Mutating a minibinder against a DUF6848 protein

The surface this binder covers is the edge of a β-strand and the neighbouring helices of a DUF6848 domain-containing protein from Eubacteriales. The 69-residue binder lays its own strand along that edge and rests two helices beside it. All structures and effects here are computed, not measured by experiment.

Target sequence: MEQNKKAATKLEELREAYKSTGKKVYEVTITIEEDDESKKELGFIFRKPNTASYDRYMKMASASSTKAIRTFIQDNIVPEQEEELRDVVEEYPASAISIGEKLLYMLGLSKATSVKKL

Starting binder, the first baseline: SEEDEDGFPSFTFTYNARLTSAEEFLEQFMEQYGEMLKRHEGATDEQVEAYWEQNRDQYLQYFEELLAQ

Predicted structure:
């Protein structure tokens, strides 16, 4: 409704701002279905991870894959969406795996990029 | 839309908030991630099935650990 329309307009402005910088970014869009009549579409824009972020993810993944993925997406979310991402993951914990695994795929860091060898 | 057409790379997926178990979330993830592999990697149905035969248990543990927190 009005809140969803306002969020969509803000997201479009954010996309344009990052597109104009020419910096590489990645977007993951999630549709949250709370019931048959309640759907919310959210888009999250991620920066290209730097070496420190990759190193942190790799070290943490050896101890906890879930903590590693949550940290990775939070490290690389654009600053404008840090609080929104945190709130979504707290309310919908399993979304962290879906968001994070797709981001890793787009970065070429997922073992799923080898599926054609099967 | 899950495709990268004229902007920067993007993916879209559905999260069903009514699901409660790791198995349910895994099945939803496998469906959507498998479709992504077919669309973007050109994987066949057989290749996607093989991917899940090799990796399903690891992803299940992943969701189980997440939901146990």
């Amino acid at each position: 409704m009005e809140q969803n329309k306002k969020a969509a307009t803000k997201l479009e402005e954010l996309r344009e701002a990052y597109k104009s910088t020419g910096k590489k970014v990645y977007e993951v869009t999630i549709t949250i279905e709370e019931d048959d009549e309640s759907k919310k579409e959210l888009g999250f824009i991620f920066r290209k991870p730097n070496t420190a972020s990759y190193d942190r993810y790799m070290k943490m993944a050896s101890a906890s894959s879930t903590k590693a993925i949550r940290t990775f997406i939070q490290d690389n979310i654009v600053p404008e969406q840090e609080e929104e991402l945190r709130d979504v993951v707290e309310e919908y914990p399993a979304s962290a795996i879906s968001i994070g695994e797709k981001l890793l795929y787009m970065l070429g860091l997922s073992k799923a990029t080898s599926v054609k060898k099967l | 839309s899950e495709e990268d057409e004229d902007g920067f790379p993007s993916f879209t997926f559905t999260y069903n908030a009514r699901l409660t178990s790791a198995e349910e979330f895994l099945e939803q993830f496998m469906e959507q991630y498998g479709e992504m592999l077919k669309r973007h990697e050109g994987a066949t149905d057989e290749q996607v099935e093989a991917y899940w035969e090799q990796n399903r248990d690891q992803y299940l543990q992943y969701f189980e650990e997440l939901l146990a927190q």

1. Problem: What happens when the binder takes Phe8 to Tyr in its N-terminal loop, Phe11 to Gln in its strand and Leu37 to Asp in its first helix?

Solution: Predicted binding is reduced. Tyr8 adds a hydrogen bond to target Glu27, and Gln11 keeps its predecessor's partners, but Asp37 lets go of target Tyr105, Ala112 and Val115. A charge on that hydrophobic patch is a plausible culprit, though it is not tested alone.

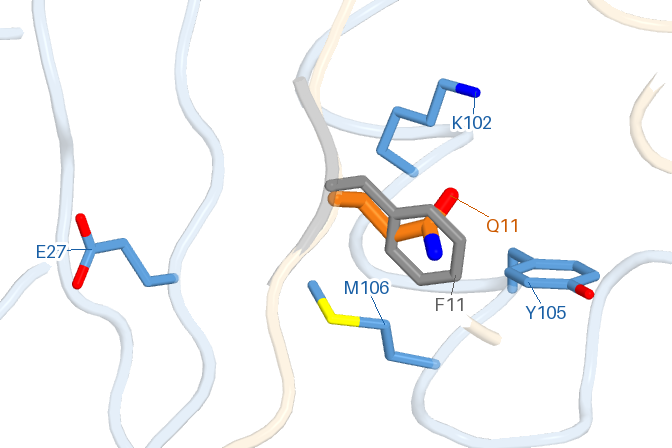
Phe11 to Gln beside target Glu27, Lys102, Tyr105 and Met106, with the old side chain gray, the new one orange and target residues blue. Dashes in these pictures mark polar contacts in a single prediction; the description keeps to bonds found in a majority of the models.

2. Problem: How does the binder fare with Phe8 to Leu and, at its C-terminus, Gln69 to Phe?

Solution: Predicted binding is essentially unchanged, so the baseline stays. Leu8 leaves target Arg15, Val25 and Glu27 and only grazes Lys24 and Met106, while Phe69 cannot keep the hydrogen bond to target Arg70. A new salt bridge from binder Asp6 to target Lys24 may compensate.

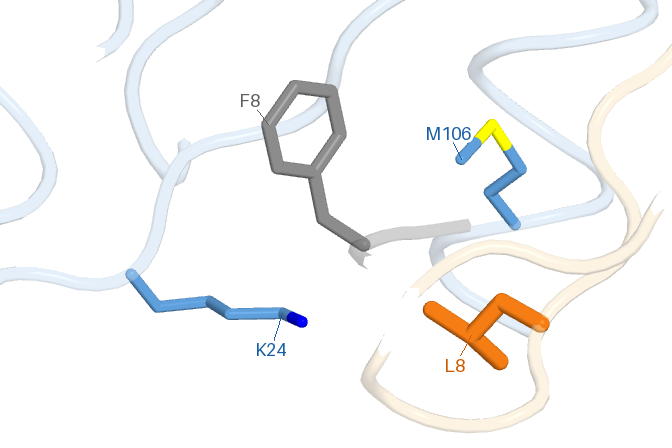
Phe8 to Leu near target Lys24 and Met106, with the old binder laid onto the new pose.

3. Problem: What does Phe8 to Tyr do alone?

Solution: The design ties with the baseline in the prediction and is not kept. The ring moves to target Lys24, Tyr26 and Met106, and binder Pro9 and Phe11 exchange backbone hydrogen bonds with target Glu27 for bonds to Lys102. The loop seems to have comparable alternative poses.

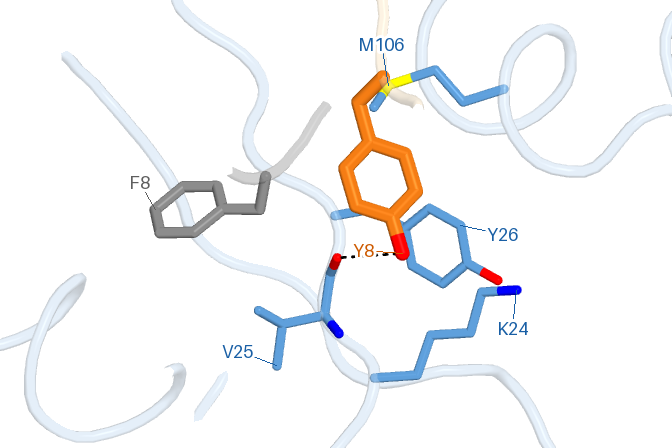
Phe8 to Tyr near target Lys24, Val25, Tyr26 and Met106, with the old binder laid onto the new pose.

4. Problem: What follows from Tyr62 to Leu in the binder's second helix?

Solution: The score is about level, and the baseline stands. Leucine still touches target Ser65 and Ile97 but gives up Thr66, Ile69 and a hydrogen bond to Glu101. The tyrosine's extra reach apparently contributes little.

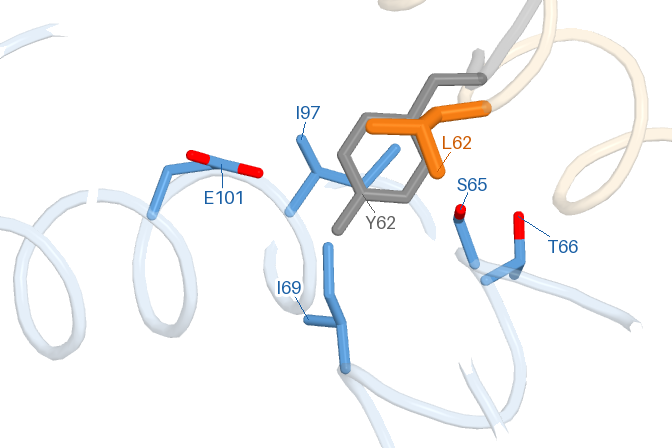
Tyr62 to Leu with target Ser65, Thr66, Ile69, Ile97 and Glu101.

5. Problem: What is the effect of Phe29 to Tyr in the binder's first helix?

Solution: This mutation is predicted to weaken binding. The ring stays against target Ser98 and Glu101 and also meets Ile97, but its hydroxyl finds no hydrogen bond on the target. Burying an unpaired polar group may be costly, and binder Phe11 also loses its backbone pairing with target Glu27.

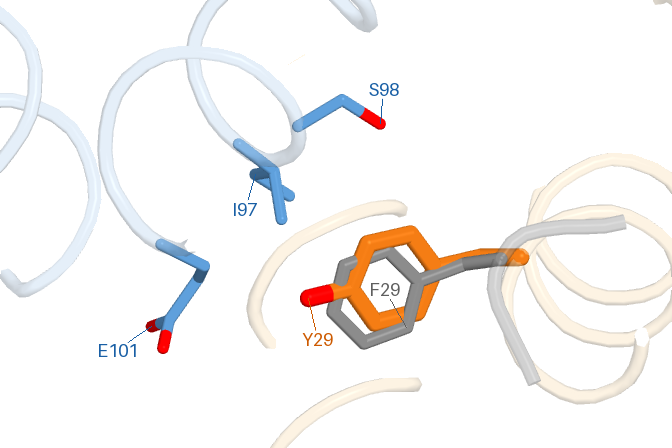
Phe29 to Tyr with target Ile97, Ser98 and Glu101.

6. Problem: How do Glu2 to Phe, at the binder's N-terminus, and Gln58 to Glu, in its second helix, perform together?

Solution: The design comes out ahead in the prediction and becomes the baseline. Glu2 has no lasting partner, whereas Phe2 lies against target Met106. Glu58 turns a hydrogen bond with target Lys111 into a salt bridge. Hydrophobic burial and charge pairing could each explain the gain.

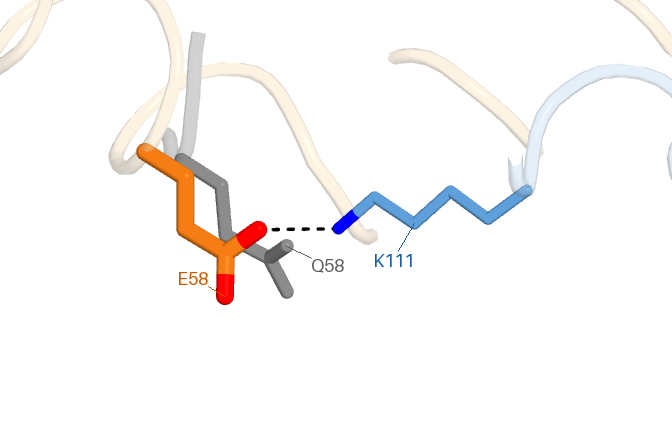
Gln58 to Glu beside target Lys111.

7. Problem: What results from Phe29 to Tyr combined with Gln47 to Asn and Ala50 to Gly in the binder's second helix?

Solution: Predicted binding is greatly reduced. The shorter Asn47 loses the hydrogen bond to the backbone of target Lys116, and Gly50 hardly reaches target Leu118. Glycine also tends to destabilize helices. These losses probably add to the cost of Tyr29 seen in design 5.

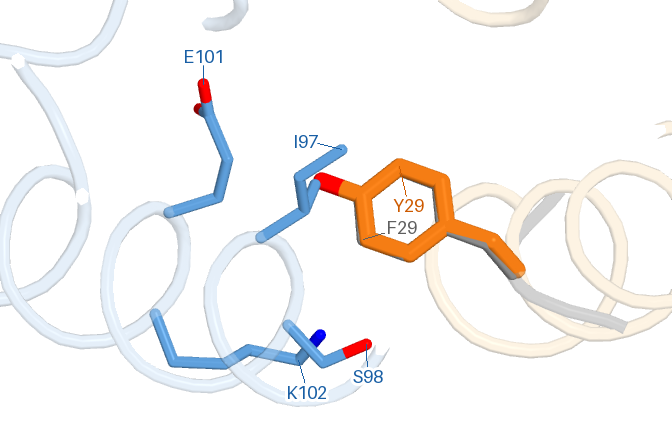
Phe29 to Tyr with target Ile97, Ser98, Glu101 and Lys102.

8. Problem: What does Phe11 to Met do in the binder's strand?

Solution: Predicted binding is improved, and Met11 joins the baseline. It keeps the backbone bonds to target Glu27 and Thr29 and the packing against Lys102, Tyr105 and Met106. The contacts alone do not explain the gain, though a flexible hydrophobic chain may fit more comfortably than a ring.

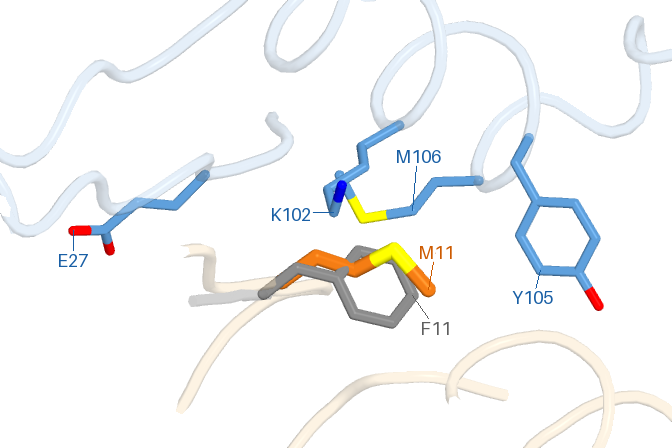
Phe11 to Met with target Glu27, Lys102, Tyr105 and Met106.

9. Problem: How does the binder respond to Phe8 to Val with Gln47 to Val?

Solution: The design is inferior by the score. Val8 no longer reaches target Arg15, Glu27 or Ile45, and Val47 cannot hydrogen-bond to the backbone of target Lys116. Binder Leu37, Glu41 and Ala43 also lose target Val115. Since design 2 tolerates a smaller residue 8, suspicion leans toward position 47.

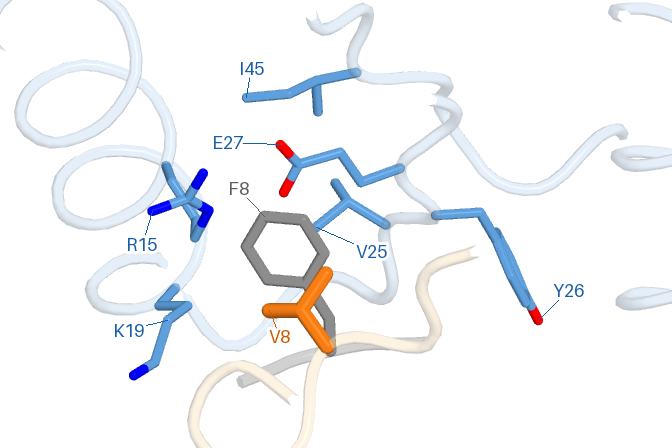
Phe8 to Val with target Arg15, Lys19, Val25, Tyr26, Glu27 and Ile45.

10. Problem: What comes of Phe2 to Leu together with Phe13 to Leu and Tyr15 to Leu in the binder's strand?

Solution: It comes out behind in the prediction. Leu2 keeps its partners and the strand stays paired, but Leu13 loses target Val28 and Lys102, and Leu15 loses Ile32 and Tyr92. Leucines probably underfill the groove between the target's strand and helix.

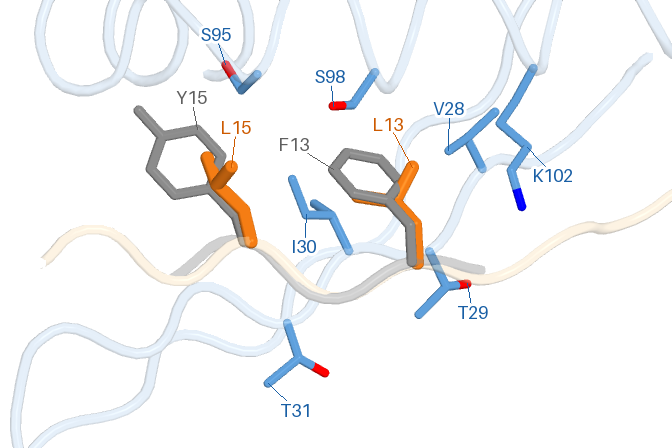
Tyr15 to Leu and Phe13 to Leu with target Val28, Thr29, Ile30, Thr31, Ser95, Ser98 and Lys102.

11. Problem: What is the outcome of Phe8 to Tyr, Thr12 to Ser and Tyr62 to Gln, spread over the binder's loop, strand and second helix?

Solution: The combination is predicted to strengthen binding and is carried forward. Tyr8 hydrogen-bonds to target Glu27, and binder Asp4 gains a salt bridge to target Lys19. Ser12 still meets target Thr29, while Gln62 retains only Ser65 and Ile97. A better-anchored loop may help, but Tyr8 alone is neutral in design 3, so no single mutation earns the credit.

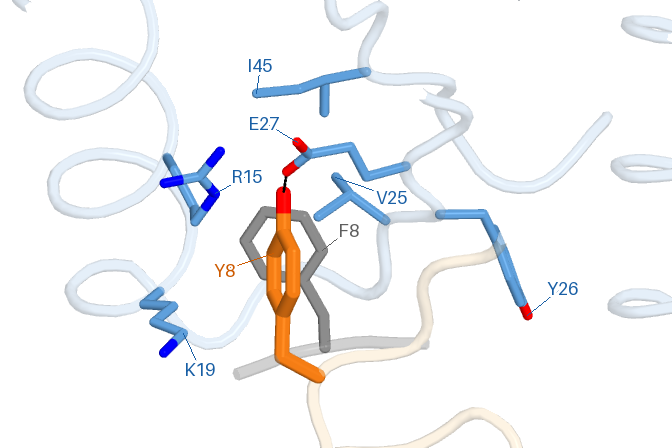
Phe8 to Tyr with target Arg15, Lys19, Val25, Tyr26, Glu27 and Ile45.

12. Problem: What does Leu66 to Phe do near the end of the binder's second helix?

Solution: Predicted binding is reduced. The ring keeps target Thr66, Arg70, Pro93 and Ile97 and exchanges Ala94 for Ala96. So small a change leaves the cause unclear, though the site may fit leucine's shape better.

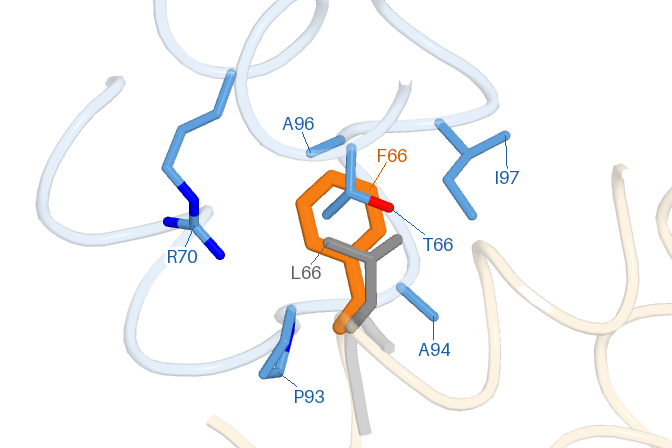
Leu66 to Phe with target Thr66, Arg70, Pro93, Ala94, Ala96 and Ile97.

13. Problem: How do Tyr15 to Lys in the binder's strand and Ala50 to Phe in its second helix fare?

Solution: The design falls far behind in the prediction. Lys15 keeps the backbone pairing but loses target Ile32 and Ala94, and brings a charge into a largely hydrophobic site. Phe50 reaches only target Leu118, as alanine does, and its bulk may explain why binder Leu37 and Ala43 leave target Val115. Either mutation could be responsible.

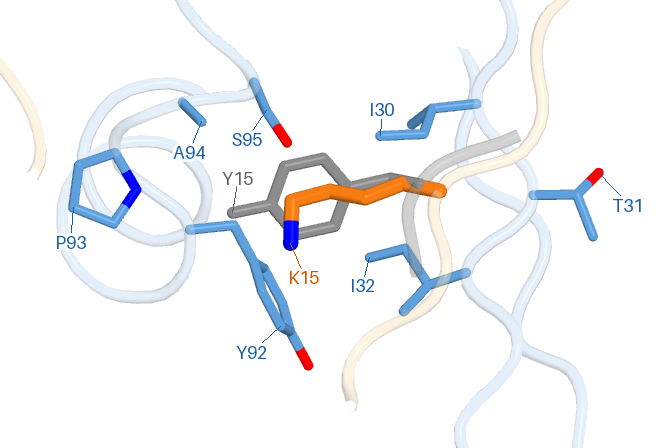
Tyr15 to Lys with target Ile30, Thr31, Ile32, Tyr92, Pro93, Ala94 and Ser95.

14. Problem: What is the effect of Tyr51 to Leu in the binder's second helix?

Solution: The mutation is predicted to weaken binding. Tyrosine rests on target Val115 and Leu118, which leucine only brushes, and binder Glu41 and Ala43 lose Val115 too. The large ring appears to support the packing around the target's C-terminal end.

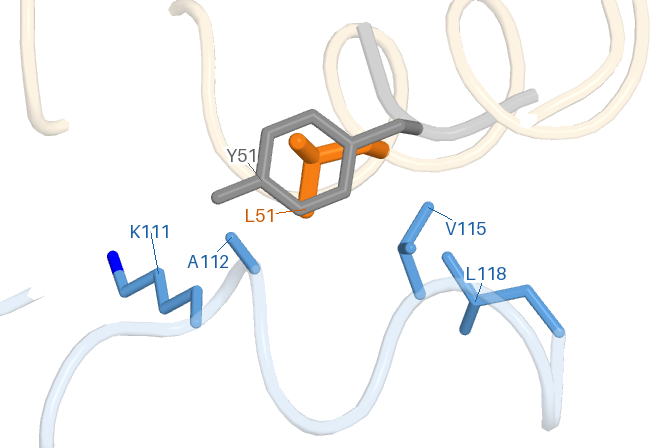
Tyr51 to Leu with target Lys111, Ala112, Val115 and Leu118.

15. Problem: What happens with Glu3 to Lys and Pro9 to Val, both in the binder's N-terminal loop?

Solution: The design is far inferior by the score. Lys3 forfeits a salt bridge to target Lys24, and binder Asp4 and Asp6 lose theirs to target Lys19. Val9 adds backbone pairing with target Val25, evidently not enough. Reversing a charge beside these lysines and removing proline's rigidity may both upset the loop.

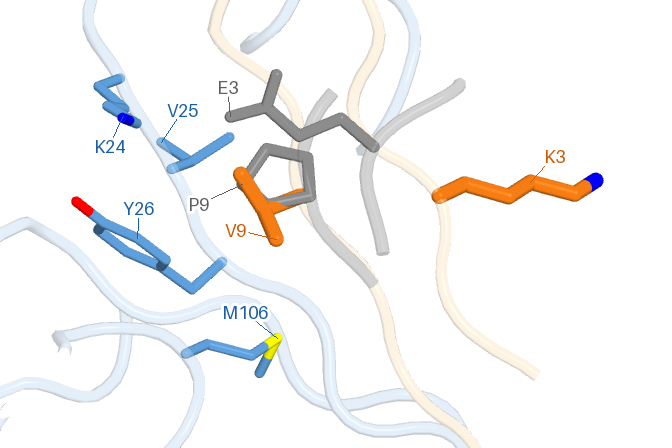
Pro9 to Val and Glu3 to Lys with target Lys24, Val25, Tyr26 and Met106.

16. Problem: What results from Pro9 to His in the binder's loop, Tyr33 to Met in its first helix and Tyr59 to Arg in its second?

Solution: Predicted binding is reduced. Arg59 gains a salt bridge to target Glu101, but His9 loses target Val25 and Met33 loses the hydrogen bond to target Ser110. Binder Glu3 releases target Lys24, and binder Asn55 and Glu58 release target Lys111, which the arginine may repel. The losses seem to outweigh the new charge pair.

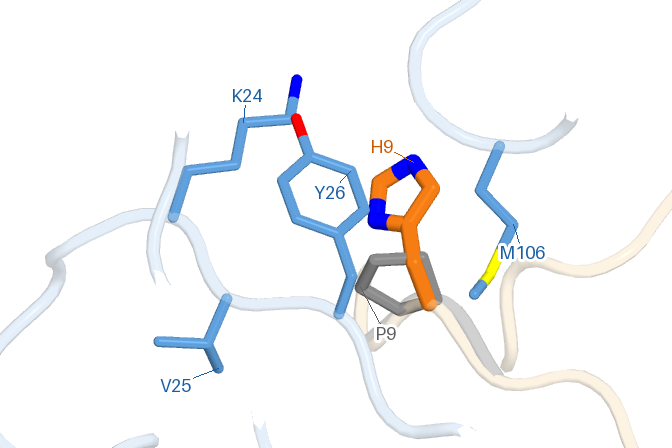
Pro9 to His with target Lys24, Val25, Tyr26 and Met106.

The best overall is design 11, far superior to the start by the score and with a confidently predicted interface. It carries Glu2 to Phe, Phe8 to Tyr, Phe11 to Met, Thr12 to Ser, Gln58 to Glu and Tyr62 to Gln.

Final binder: SFEDEDGYPSMSFTYNARLTSAEEFLEQFMEQYGEMLKRHEGATDEQVEAYWEQNRDEYLQQFEELLAQ

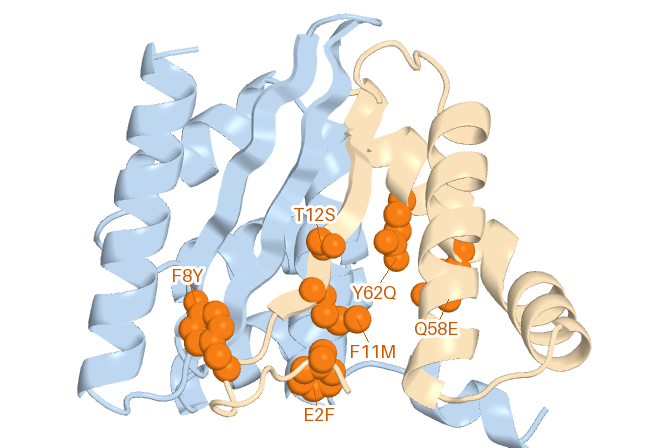
The final complex, with the target pale blue, the binder pale orange and side chains that differ from the start as orange spheres.

For this target, the predictions favor a binder strand paired with target Glu27, Thr29, Thr31 and Glu33, carrying methionine at position 11 and aromatic rings at 13 and 15 to fill the adjacent groove. Ahead of it, they favor an acidic loop facing target Lys19 and Lys24, with Pro9 retained and a hydrophobic residue 2 against target Met106.

On the binder's helices, the favored side chains are Phe29 and Leu66 around target Ile97, and Leu37, a small Ala50 and a large Tyr51 around target Val115 and Leu118. Gln47 reaches the backbone of target Lys116, and Glu58 pairs with target Lys111. Binder positions 8 and 62 are more forgiving.

The predictions disfavor Tyr29, Phe66 and Leu51, each tested alone. With less certainty, since they come in combinations, they also argue against a charge at 15 or 37, a lysine at 3, a shorter side chain at 47 and the loss of Pro9.